# Designing a minibinder against a Bacteroidota amidase

A histidine on a binder-facing strand marks this site on N-acetylmuramoyl-L-alanine amidase from Bacteroidota. The starting minibinder, 81 residues long, paired its fourth strand with that strand and rested its helix on a neighboring target helix. All structures and changes in binding here came from computation, not experiment.

Target sequence: MTREKDTSLSMNERMLMIKKEDPDFLISIHLNSSSKDSIKGVSTYYRHIGFRPLTQFILTEMLKLKLDNFGNIGSFNFTLNAPTDYPNCLVEVAFLSNKEDEQHIMNPKFHKEVATQITKGIKNWLKSMR

Starting binder sequence: MLEEIRVLGRPAYLARVDGRGALDIFFPPRAPDAEVYQVVVRVDGELLAVTPILYASDSEEEVRRKREAALRLLRELVRRR

The predicted pose of the binder on its target:
Amino acid sequence: MTREKDTSLSMNERMLMIKKEDPDFLISIHLNSSSKDSIKGVSTYYRHIGFRPLTQFILTEMLKLKLDNFGNIGSFNFTLNAPTDYPNCLVEVAFLSNKEDEQHIMNPKFHKEVATQITKGIKNWLKSMR
Amino acid sequence: MLEEIRVLGRPAYLARVDGRGALDIFFPPRAPDAEVYQVVVRVDGELLAVTPILYASDSEEEVRRKREAALRLLRELVRRR
């Protein structure tokens, strides 16, 4: 590739900015669609096992939407999950095709439902730590 | 491509991330020429990031629609704080 790709923030630069904000926890949300893959549904990802309860609480609430369960998955693939000094969770909302994805991705009601369920999962997690 | 935006009155940025078309929306922005992320430090200490996944095959219209969808979801998350 002959084009300069350095027009965006690198992942390391993103992690540095996040570290400077000193958050109590991080929720990263991926909205993913692919016309070529059969990946579908919702999944949550943790890297450090101590954060699995957070990711499970969020997945549990997300499954109340009519989305397929792809699972609560331990993974080293997400740099945003690497820090150990604050809990973090990556939520992937994956759709089957551009047609179904466009209906869900463009639907303001779906966005409200997703935001409600993620927020509820976080609240339930916080309660569980008392 | 970097764009300064606002999410419910808060400054934020849209940028393309290395990693083949990920687009992150963050708050508050710390690098105006780069992809931004959302930080909700003092409400509940929550940091939010919403990333529409972009592919090299996406048209300009598909990119715009995905960006708009990510912004809408982010607004709904911020509103529930």

Mutations always refer to the binder. Each step was made on, and compared with, the working design, the best one up to that point.

## Step 1: F26W, A31F, R80E

Binder Phe26 and Ala31 had no steady contacts, while Arg80 lay against target Ala115 and Thr119 and hydrogen-bonded to Thr116. The variant was predicted to bind more weakly and had no reliable pose. Shortening and reversing the charge at position 80 may have cost its hold on the target helix.

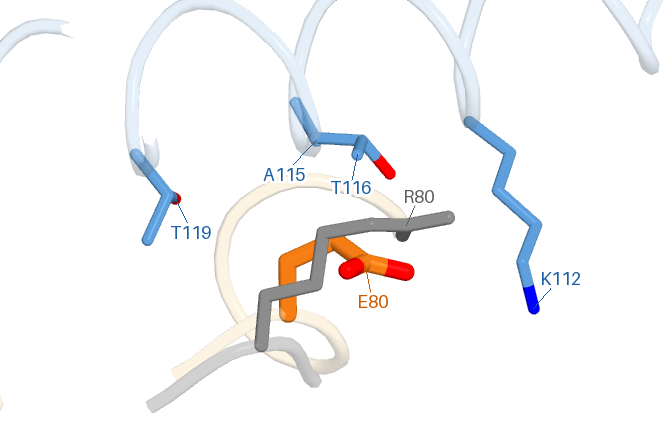
R80E near target Lys112, Ala115, Thr116 and Thr119, with the old side chain gray, the new one orange and target residues blue. The close-ups each come from a single predicted structure, whose polar contacts are dashed; the text counts only contacts that most of the models share.

## Step 2: G21R, T51N, P52A

Binder Thr51 paired with the backbone of target Ile29 and Leu31 and leaned on His30. Pro52 grazed Leu31, and Gly21 had no steady partner. Predicted binding became far tighter, making this the working design. Asn51 kept the pairing and added a hydrogen bond to the Ile29 backbone, while Arg21 and Ala52 made only glancing contact. Binder Asp18 also paired with target Leu9. The added bonds plausibly helped, though no mutation was tested alone.

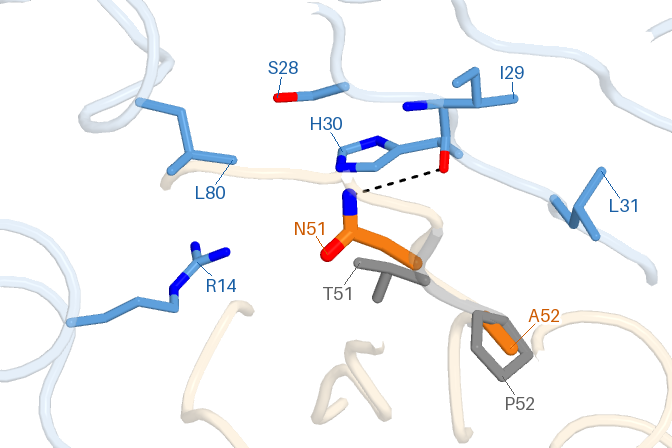
T51N and P52A beside target Ile29, His30 and Leu31.

## Step 3: D24P, V40S, G45D

Binder Asp24 hydrogen-bonded to target Asn32 but sat near the like-charged Glu92. Val40 had no steady contact, and Gly45 made a backbone bond to target Asp24. The variant was predicted to bind more tightly and became the working design. Pro24 removed the repulsion, and Ser40 hydrogen-bonded to target Arg14. Together these may have outweighed placing binder Asp45 beside the target's own Asp24.

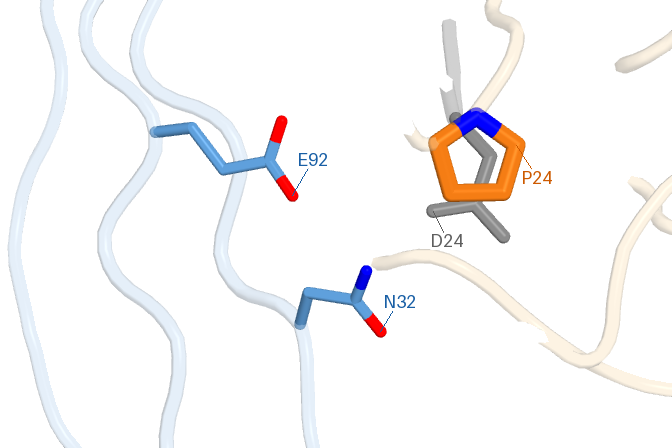
D24P near target Asn32 and Glu92.

## Step 4: R16K, Y55F, R72I

Binder Arg16 paired with the target Leu9 backbone, Tyr55 hydrogen-bonded to Asn32, and Arg72 lay against Pro108 and His111. This combination was predicted to bind far more weakly. Lys16 kept the pairing, but Phe55 lacked the bonding hydroxyl and Ile72 no longer reached Pro108, either of which could have mattered.

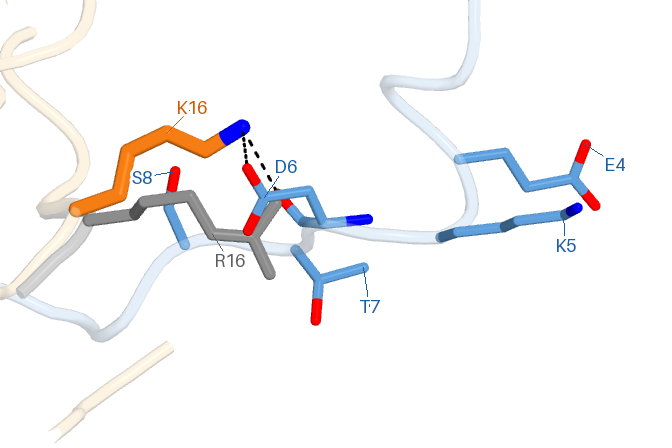
R16K beside the target stretch from Glu4 to Ser8.

## Step 5: I5Q, L47H, R72Q

Binder Leu47 nestled against target Ile18, Pro23 and Leu26, Arg72 touched Pro108 and His111, and Ile5 had no steady partner. Much weaker binding was predicted. His47 kept its strand pairing and bonded to target Glu21, but left Pro23. Gln72 lost Pro108, again suggesting that reach mattered there.

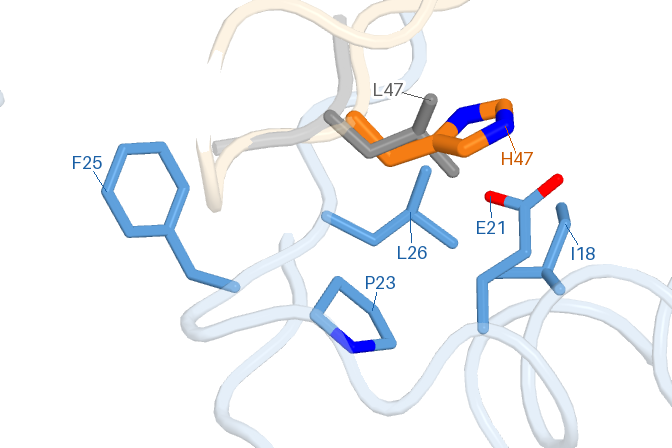
L47H among target Ile18, Glu21, Pro23 and Leu26.

## Step 6: E3Q, V17N, L73Q

Binder Leu73 sat among target Ile29, Leu31, His111, Val114 and Ala115. Val17 touched Met11, and Glu3 had no steady contact. The variant was predicted to bind far more weakly, without a dependable pose. Polar amides probably suited these largely hydrophobic surfaces poorly.

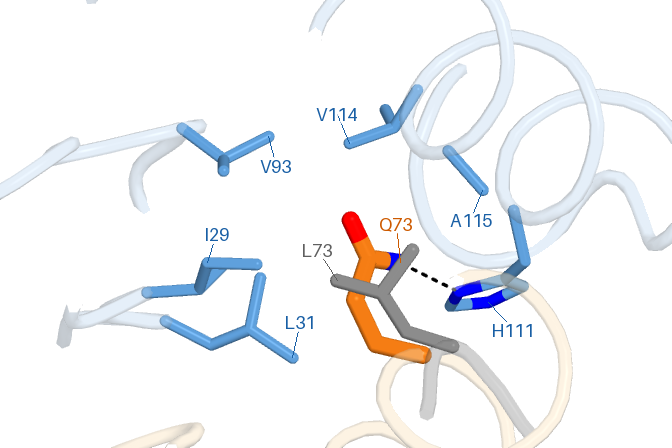
L73Q among target Ile29, Leu31, His111, Val114 and Ala115.

## Step 7: R16T, R42E, E76I

Binder Arg16 paired with target Leu9, Arg42 hydrogen-bonded to the Glu21 backbone, and Glu76 rested on His111 and Lys112. Predicted binding weakened sharply, and the placement was uncertain. Glu42 may have been repelled by the acidic stretch around target Glu21.

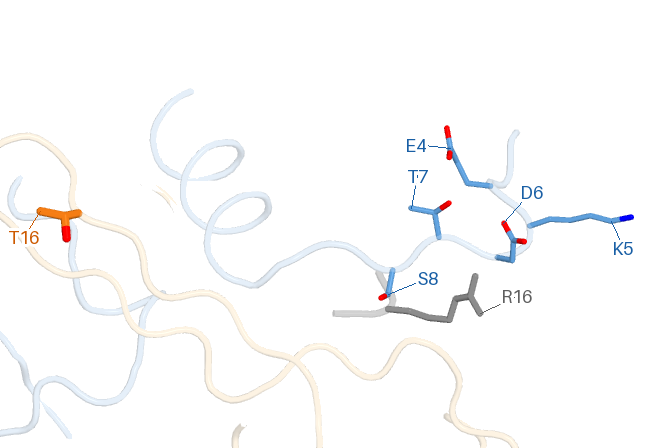
R16T near target Glu4 to Ser8, with the variant overlaid on the earlier design's pose.

## Step 8: A15K, D18M, E46D

Binder Ala15 brushed target Leu9, Asp18 paired with its backbone, and Glu46 lay on Phe25. The result was predicted to bind much more weakly. The binder shifted, losing its pairing with Leu9, and Asp46 came close to target Asp24. Both the lost bonds and the repulsion were plausible causes.

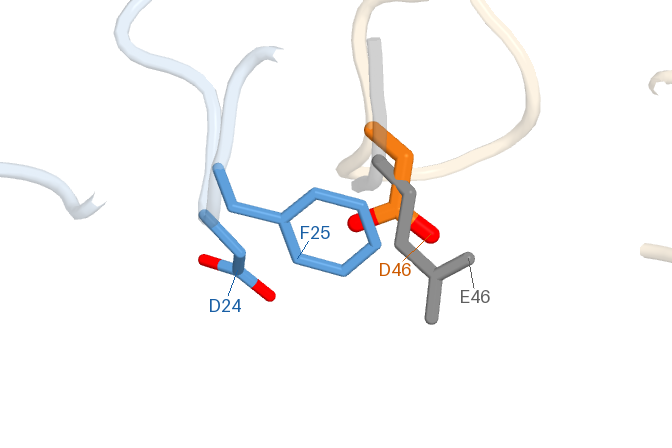
E46D beside target Asp24 and Phe25.

## Step 9: D45N, R65H, K66P

Binder Asp45 adjoined target Asp24. Arg65 and Lys66 touched Met106, with Arg65 near Lys99 and Lys66 bonded to the Ser33 backbone. Far weaker binding was predicted. Like-charge pairings disappeared, but Pro66 made no steady contact and the pose moved. Proline probably disturbed the binder helix.

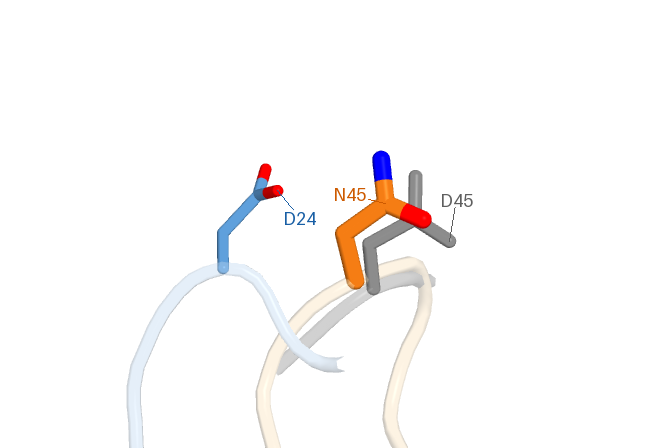
D45N beside target Asp24.

## Step 10: A22T, V50Y, N51W

Binder Val50 touched target Leu31, Asn51 lay on His30 within the strand pairing, and Ala22 skimmed Met11, His30, Asn77 and Phe78. The variant was predicted to bind far more weakly and found no convincing pose. Adjacent aromatic rings may have crowded the paired strands.

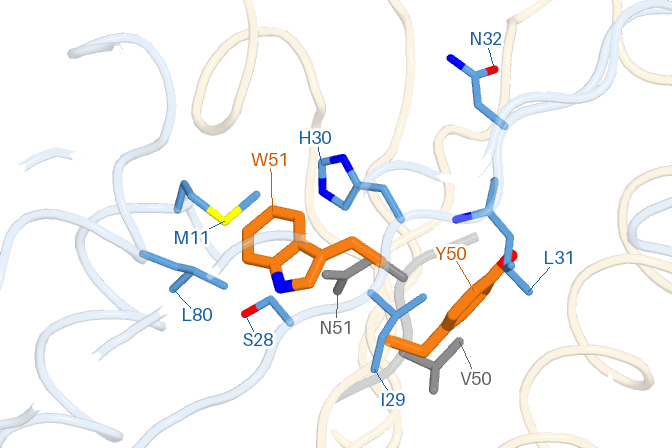
N51W and V50Y near target Ile29, His30 and Leu31, with the variant overlaid on the earlier design's pose.

## Step 11: A15I, D18E, I53K

Binder Ile53 rested on target His30 and Asn32 and paired with Leu31, while Ala15 grazed Leu9 and Asp18 paired with it. Binding was predicted to be much weaker. Ile15 gained contact with Leu9 and Met17, but Glu18 and Lys53 both lost their backbone bonds, probably the greater cost.

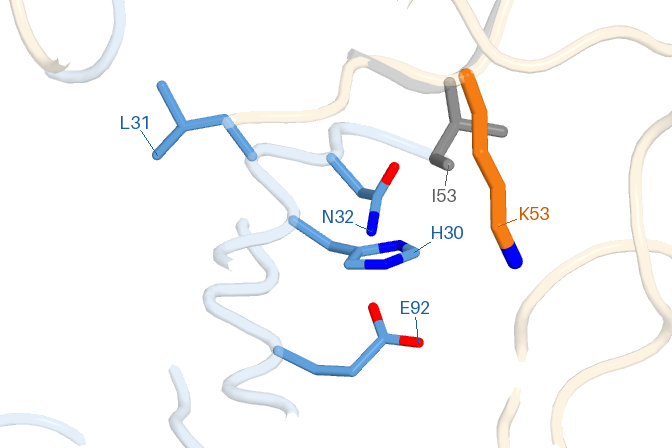
I53K near target His30, Leu31, Asn32 and Glu92.

## Step 12: R16G, F26V, A70G

Binder Arg16 paired with target Leu9, Phe26 lay against Phe70, and Ala70 just reached Leu31. The prediction was for far weaker binding, with no reliable pose. Glycines could have loosened the binder's strand and helix, and valine offered less surface than an aromatic ring.

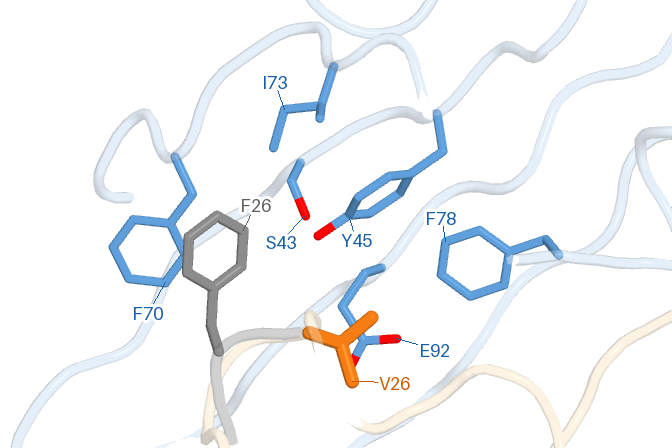
F26V near target Ser43, Tyr45, Phe70 and Phe78.

## Step 13: L23F, I53K, R65K

Binder Leu23 brushed target Phe78, Ile53 paired with Leu31, and Arg65 touched Met106. This variant was predicted to bind far more weakly. Phe23 settled against Phe78 and Leu90, and Lys65 retained Met106. However, Lys53 again lost its pairing and binder Tyr55 released Asn32, suggesting that this end of the strand had frayed.

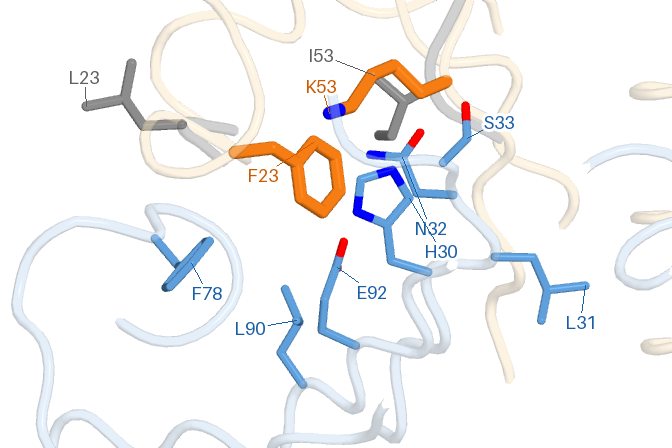
I53K and L23F near target His30, Asn32, Phe78 and Leu90.

## Step 14: N51H, R65V, R72L

Binder Asn51 lay on target His30, Arg65 on Met106, and Arg72 on Pro108 and His111. Predicted binding fell steeply, leaving the pose undetermined. A ring at position 51 may have fitted poorly, or the shorter helix side chains may have fallen short of their partners.

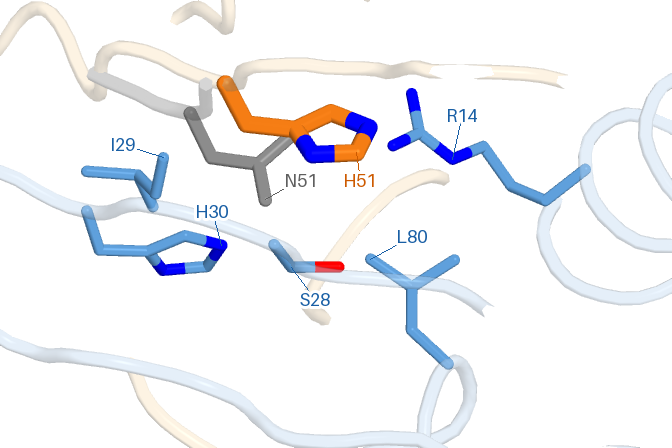
N51H near target Arg14, Ile29, His30 and Leu80.

## Step 15: D45G, N51Q, L73E

Binder Asp45 touched target Asp24, Asn51 paired with Ile29 and Leu31, and Leu73 filled the patch around Leu31 and Val114. The variant was predicted to bind much more weakly and lacked a trustworthy pose. Since glycine had served at position 45 earlier, a buried charge at 73 or the longer amide at 51 seemed likelier causes.

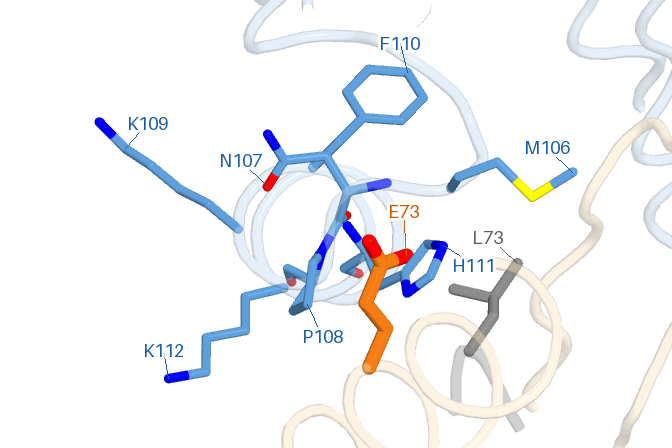
L73E near target Pro108, His111 and Lys112, with the variant overlaid on the earlier design's pose.

## Step 16: E46W, L47N, L77V

Binder Glu46 touched only target Phe25, Leu47 lay against Ile18, Pro23 and Leu26, and Leu77 met Ala115 and Ile118. Tighter binding was predicted, and this became the working design. Trp46 spread across Phe25, Thr119, Ile122, Lys123 and Leu126, a largely nonpolar surface suited to its broad ring. Asn47 lost Ile18 but added a bond to the Phe25 backbone, and Val77 kept only Ala115. Binder Arg42 formed a salt bridge with target Asp24. Tryptophan was a plausible contributor, though its effect was not isolated.

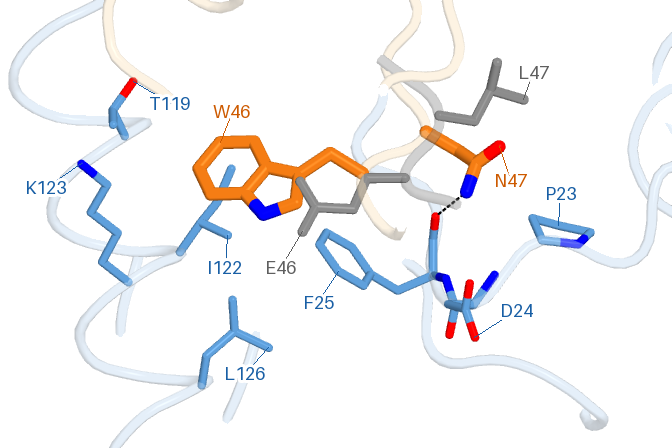
L47N and E46W among target Pro23, Phe25, Thr119, Ile122, Lys123 and Leu126.

## Step 17: E3Q, V50L, K66Y

Binder Val50 sat on target Ile29 and Leu31, Lys66 touched Met106, and Glu3 had no steady partner. The variant was predicted to bind far more weakly. Tyr66 gained Leu96 and a hydrogen bond to Glu102, but the binder shifted and Leu50 merely grazed Ile27. Either larger side chain could have displaced the strand.

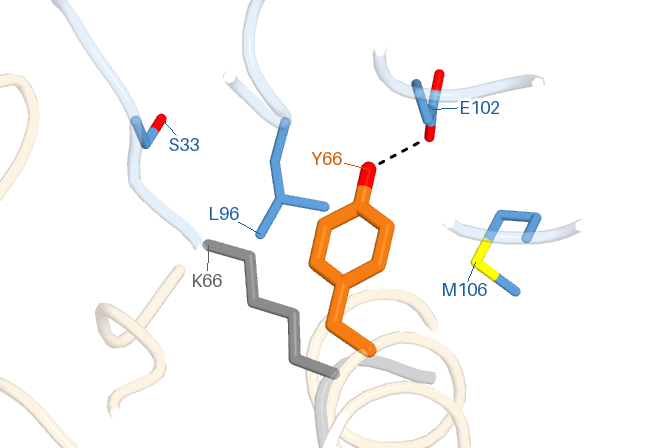
K66Y near target Ser33, Leu96, Glu102 and Met106.

## Step 18: L2Y, N51T, R72E

Binder Leu2 touched target Arg14 and Met17, Asn51 hydrogen-bonded to His30, and Arg72 lay on Pro108 and His111. Binding was predicted to weaken. Tyr2 lost Arg14, Thr51 kept the pairing without the His30 bond, and Glu72 only brushed His111. These losses apparently outweighed new binder loop contacts with target Asn77, Phe78 and Glu92.

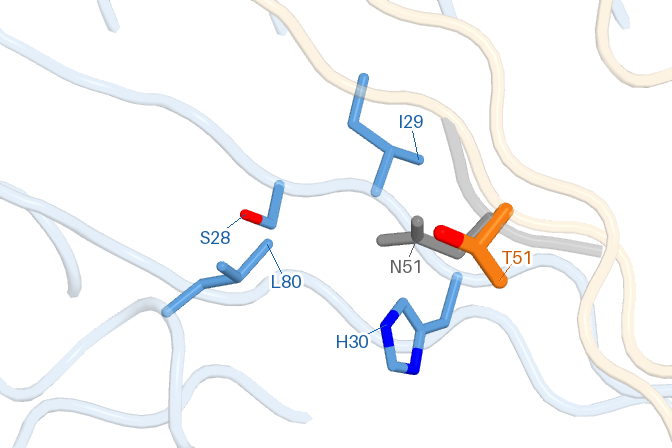
N51T beside target Ser28, Ile29, His30 and Leu80.

## The final design and what the target wants

The best design came from step 16 and carried G21R, T51N, P52A, D24P, V40S, G45D, E46W, L47N and L77V. It had a confidently modelled interface and was predicted to bind far more tightly than the start.

Final binder sequence: MLEEIRVLGRPAYLARVDGRRALPIFFPPRAPDAEVYQVSVRVDDWNLAVNAILYASDSEEEVRRKREAALRLLREVVRRR

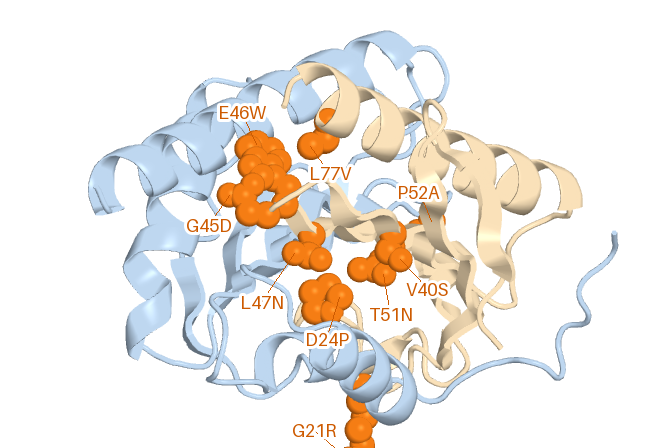
The whole final complex, with the target pale blue, the binder pale orange and side chains that differ from the start as orange spheres.

Because mutations came in groups, preferences at single positions remain inferences. The predictions favored unbroken backbone pairing of binder positions 47 to 53 with target Phe25 to Leu31, supported by binder Arg16 and Asp18 pairing with target Leu9. Along the main strand, they favored a broad aromatic at 46, a compact valine at 50, a small polar asparagine beside target His30 at 51, and isoleucine at 53.

On the binder helix, they favored hydrophobic Leu73 against target Leu31 and Val114, with long arginines at 72 and 80 reaching the target helix. Around the edges, the best design used binder Ser40 to bond with target Arg14, Arg42 to meet the acidic loop, and Tyr55 to bond with Asn32.

The predictions argued against bulk at binder positions 50 and 51, lysine at 53, polar residues at 73, and proline or glycine within the helix. Acids near target Glu92 or Asp24 looked unhelpful, although binder Asp45 was tolerated. New peripheral contacts did not rescue variants that lost the central strand pairing.